# Mutating a minibinder against a glyoxalase-like protein

The target is a glyoxalase-like domain-containing protein from Alphaproteobacteria.

Target sequence: MTQDVHDQVALYISRTRYPFPGQQDWPEGYYAICNTLEPKRGIETPDGGIHYPDIIIVSPRDEVREVGEVEMTIDPSRIPLLRLGSETSDDRTPTKVRHFFLYVPMGLEAEAKAMLEEAGISYAGVRGFEQTEAGFRIVPYHTAGDPYDHQVTEPGLV

Starting binder: GFRLLSVEVEKDGEGKVYVDLEVEQLDPEEPYSEEEIREIIELVLRSADPSISDEELVRMLRGIMYFEGIEISEEDARRIVRLRKRAVQ

Every structure and outcome here comes from computation rather than laboratory measurement.

## 1. S47P

S47P, in the binder's first helix, is predicted to impair binding. The serine rests against target P27 and hydrogen-bonds to the backbone of target E28, whereas the mutant cannot be placed reliably. Proline lacks the hydroxyl and can distort a helix, and either could matter. The starting design remains the parent.

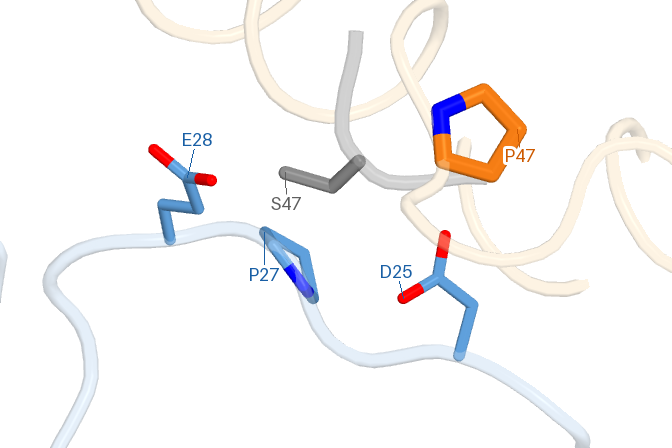
S47P near target D25, P27 and E28, with the old side chain gray, the new one orange and target residues blue. Dashes in these pictures mark polar contacts in a single prediction; the text counts only contacts that most of the models share.

## 2. L43M and G69N

Pairing L43M in the first helix with G69N in a loop is predicted to be harmless but brings no gain. Methionine, hydrophobic like leucine, touches the same target residues, P27, E28 and Y30. Where glycine only grazes the target, asparagine hydrogen-bonds to its D90 and leans on its R92. Neither mutation is kept.

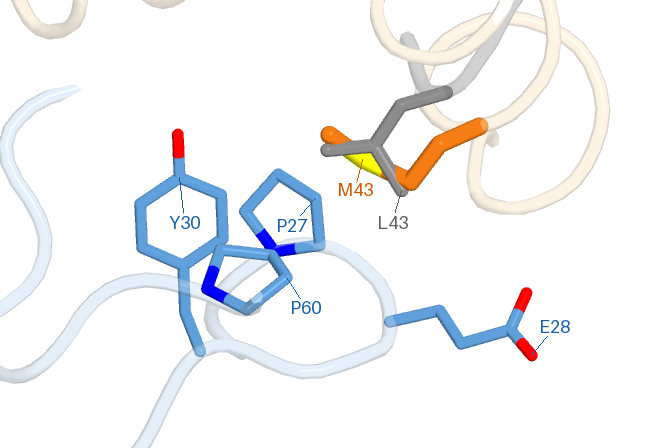
L43M beside target P27, E28, Y30 and P60.

## 3. S47A and G69A

The mutant carrying S47A and G69A is expected to be a weaker binder and is dropped. Its position on the target is uncertain. Alanine suits a helix but, like proline, cannot replace serine's hydrogen bond to the target E28 backbone. That suggests the hydroxyl matters, although G69A may contribute.

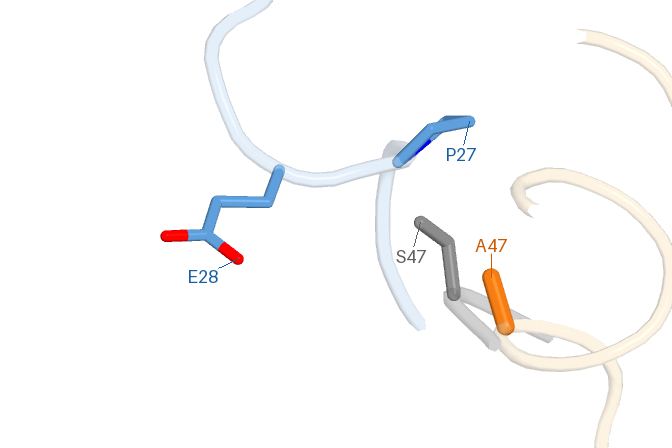
S47A next to target P27 and E28.

## 4. A48Y

A48Y, in the loop after the first helix, is a predicted gain. Alanine makes no lasting contact, while tyrosine lies against target Q24 and hydrogen-bonds to the backbone of target D25. Binder E56 also meets Q24. A large ring with a polar tip plausibly extends the interface along this target loop. This mutant becomes the parent.

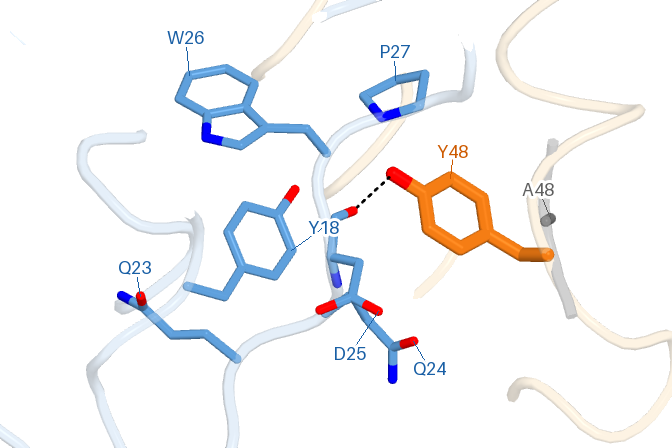
A48Y alongside the target stretch from Q23 to P27.

## 5. L43F and I64L

The calculation disfavors L43F combined with I64L, in the second helix. Position 43 keeps target P27 but loses E28, and position 64 trades target W26, P27 and Y30 for F20. The binder shifts, breaking the hydrogen bonds from its S47 and Y48 to the target backbone. Both replacements are hydrophobic, so shape is the likelier problem. The parent stays.

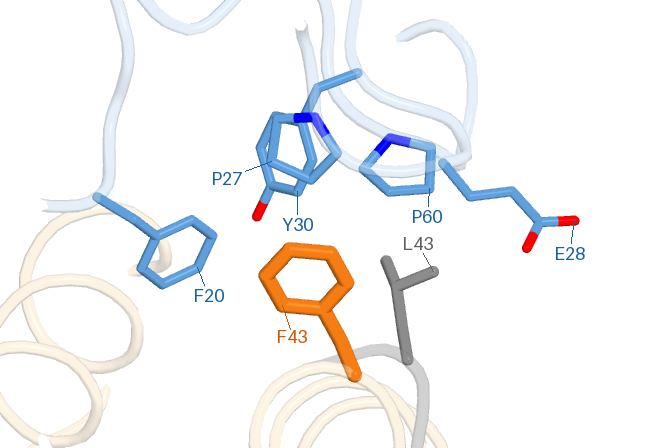
L43F among target F20, P27, E28 and Y30.

## 6. Y48R and R62M

Together, Y48R and the second-helix mutation R62M are predicted to be harmful. Arginine at 48 finds no stable partner, giving up tyrosine's contacts with target Q24 and D25. Methionine at 62 still touches target Y148 but lacks arginine's hydrogen bond to it. Either loss could explain the result, and both mutations are discarded.

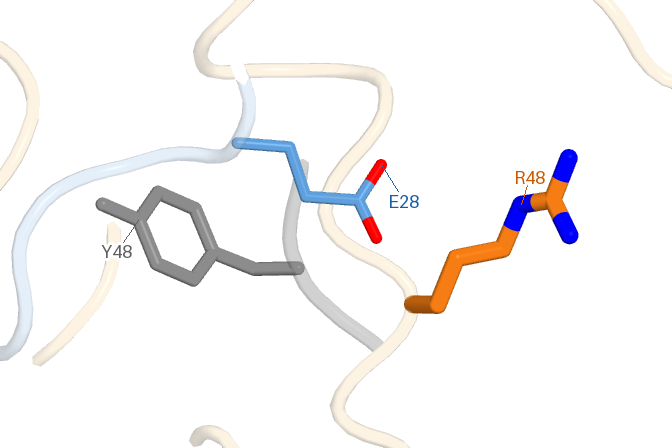
Y48R near target E28, with the old binder superimposed on the new pose.

## 7. M60K and I64L

M60K with I64L, both in the second helix, gives a predicted loss. Leucine retains isoleucine's contacts with target W26, P27 and Y30, but lysine gives up methionine's contact with target Q24. Binder I52 and E56 also leave Q24, and binder S47 loses its hydrogen bond. The new charge may be responsible, though I64L appears in another disfavored pair. Neither is kept.

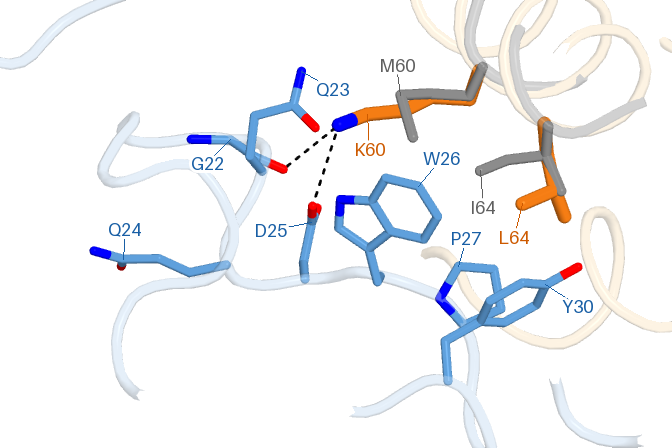
M60K and I64L with target Q24, W26, P27 and Y30.

## 8. K11L

K11L, in the first strand, is predicted to impair binding and is set aside. Neither side chain contacts the target consistently. Elsewhere, binder I52 and E68 stop packing against target Q24 and R65, respectively, but the contacts do not reveal why.

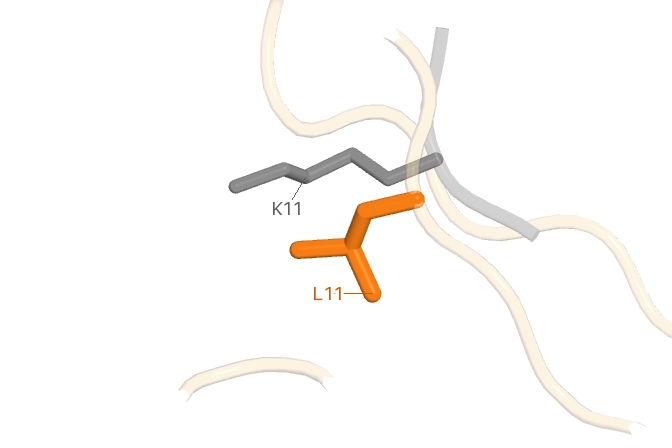
K11L, with no target residue close enough to draw.

## 9. F67Y and R84Y

F67Y in the second helix and R84Y in the third are jointly favored by the calculation. Y67 preserves the ring's packing against target W26, Y30, R65 and H99 and adds a hydrogen bond to target E66. Position 84 has no steady contact before or after. The hydroxyl at 67 is thus the likelier cause, though it is not tested alone. Both mutations enter the parent.

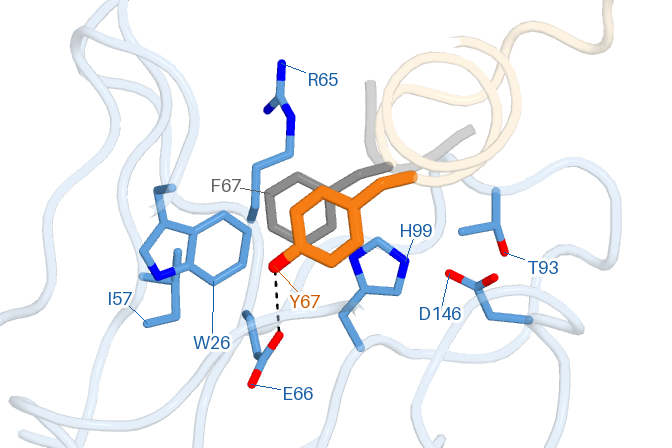
F67Y surrounded by target W26, R65, E66 and H99.

## 10. E68V and E71I

A large predicted loss follows from E68V in the second helix plus E71I in the next loop, and no dependable pose emerges. Binder E68 forms salt bridges with target R65 and R92 and hydrogen-bonds to target Y30, none of which a valine side chain can do. Binder E71 only brushes target P94, so losing E68 probably matters more. The parent is unchanged.

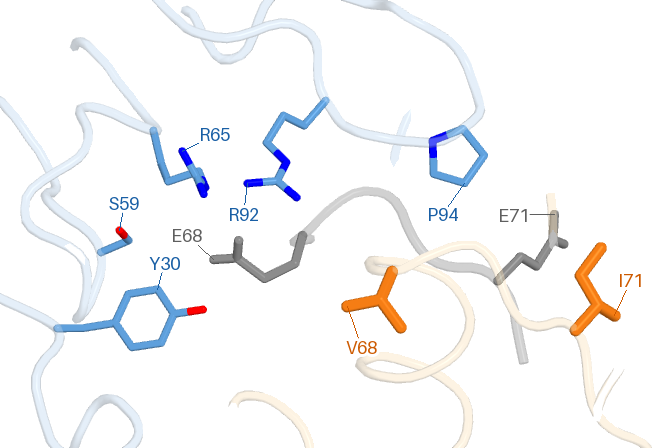
E68V and E71I overlaid on the earlier pose, near target Y30, R65, R92 and P94.

## 11. I64V

I64V is predicted to be neutral. Valine touches target F20 and P27 just as isoleucine does, suggesting that a smaller side chain with the same branching suffices on this hydrophobic patch. The parent keeps I64.

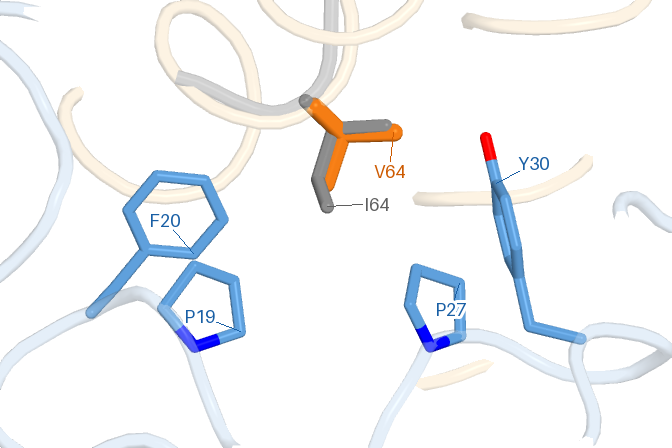
I64V beside target P19, F20, P27 and Y30.

## 12. Y66I and Y67H

With Y66I and Y67H in the second helix, the mutant is expected to be a much weaker binder and is rejected. Its placement is unreliable. In the parent, Y66 lies against target T93, P94, D146, P147 and Y148 and hydrogen-bonds to the target G145 backbone, while Y67 reaches target E66. Smaller side chains probably cannot span these sites, though the two effects cannot be separated.

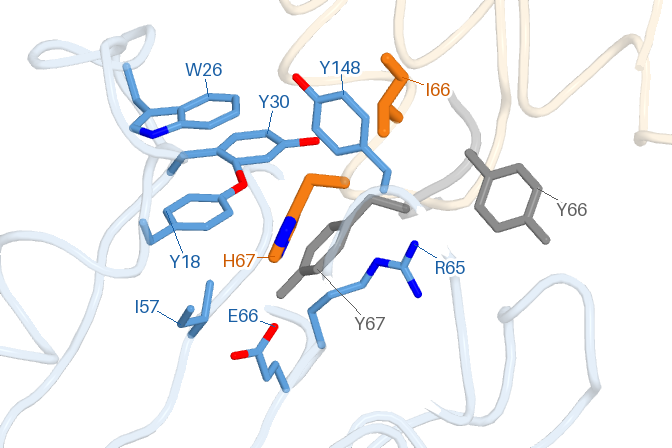
Y66I and Y67H with target W26, Y30, R65, E66 and Y148.

## 13. Y67E and G69W

The calculation strongly disfavors Y67E with G69W. Glutamate loses the ring's contact with target Y30 and puts a negative charge beside target E66, so repulsion likely replaces a hydrogen bond. Tryptophan adds contacts with target D90, R92, K96 and H99, but extra contacts need not mean a better fit. Neither mutation carries forward.

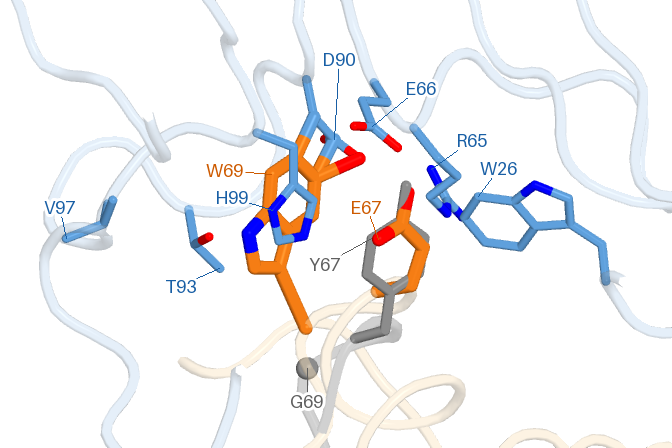
Y67E and G69W near target W26, R65, E66, D90 and H99.

## 14. E36W and L43F

E36W and L43F, both in the first helix, are predicted to be very harmful together. Position 36 swaps a salt bridge with target R92 for packing against target R61. As in mutant 5, F43 loses target E28 and binder S47 loses its hydrogen bond, hinting that the ring is too bulky here. The lost charge may add to the cost. The parent stands.

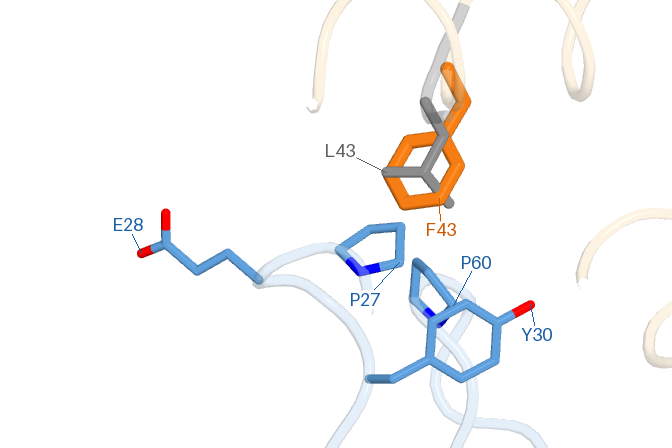
L43F with target P27, E28, Y30 and P60.

## 15. Q25F and S51D

Q25F in the second strand, together with S51D in a loop, is predicted to improve binding. Neither position engages the target steadily before or after, and the salt bridge from binder E36 to target R92 disappears, so the contacts leave the gain unexplained. This mutant is the new parent.

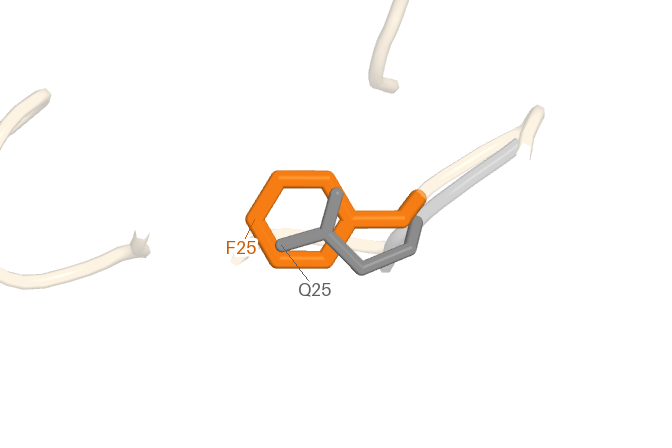
Q25F, with no target residue within drawing range.

## 16. Y67Q

Y67Q is a large predicted loss and is not adopted. Glutamine touches target W26 and hydrogen-bonds to target H99, but loses tyrosine's contacts with target Y30, R65 and E66. This single mutation isolates position 67 and suggests that a polar group cannot stand in for the full aromatic side chain.

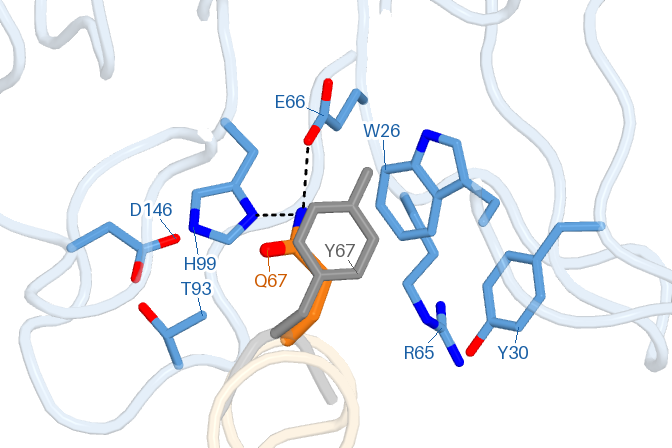
Y67Q among target W26, Y30, R65, E66 and H99.

## The final design and what the target wants

Mutant 15 is the best overall. It carries Q25F, A48Y, S51D, F67Y and R84Y and is expected to be a much stronger binder than the starting design.

Final binder: GFRLLSVEVEKDGEGKVYVDLEVEFLDPEEPYSEEEIREIIELVLRSYDPDISDEELVRMLRGIMYYEGIEISEEDARRIVRLYKRAVQ

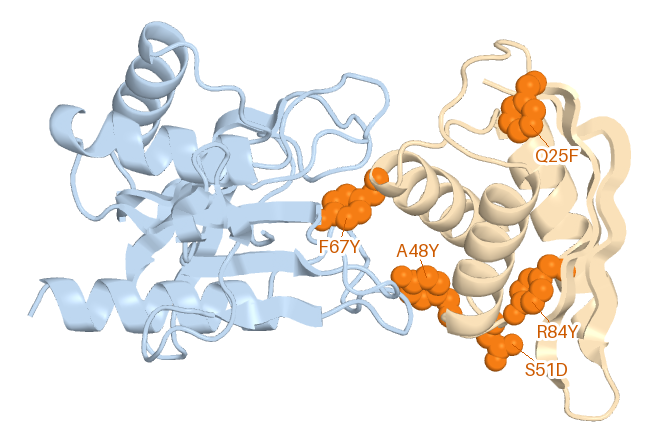
The final complex, with the target pale blue, the binder pale orange and side chains that differ from the start as orange spheres.

The predictions favor an interface built around the binder's second helix. Tyrosine at 67 packs among target W26, Y30, R65 and H99 while hydrogen-bonding to E66. Tyrosine at 66 covers the target loops around P94 and P147, and glutamate at 68 pairs with target R65 and R92. Isoleucine or valine suits position 64, and binder R59 and R62 hydrogen-bond to target Y148.

Along the target loop from Q23 to E28, the calculation favors hydrogen bonds to the backbone from binder S47 and Y48, supported by leucine or methionine at 43 and methionine at 60. Binder E36 and E39 complement the charge of target R61.

The clearest things to avoid are proline at 47, glutamine at 67 and, for unclear reasons, leucine at 11. Paired mutations also argue against a ring at 43, a negative charge at 67, or removing the charge at 68. F25, D51 and Y84 arrive in favored pairs, but their individual contributions remain unknown.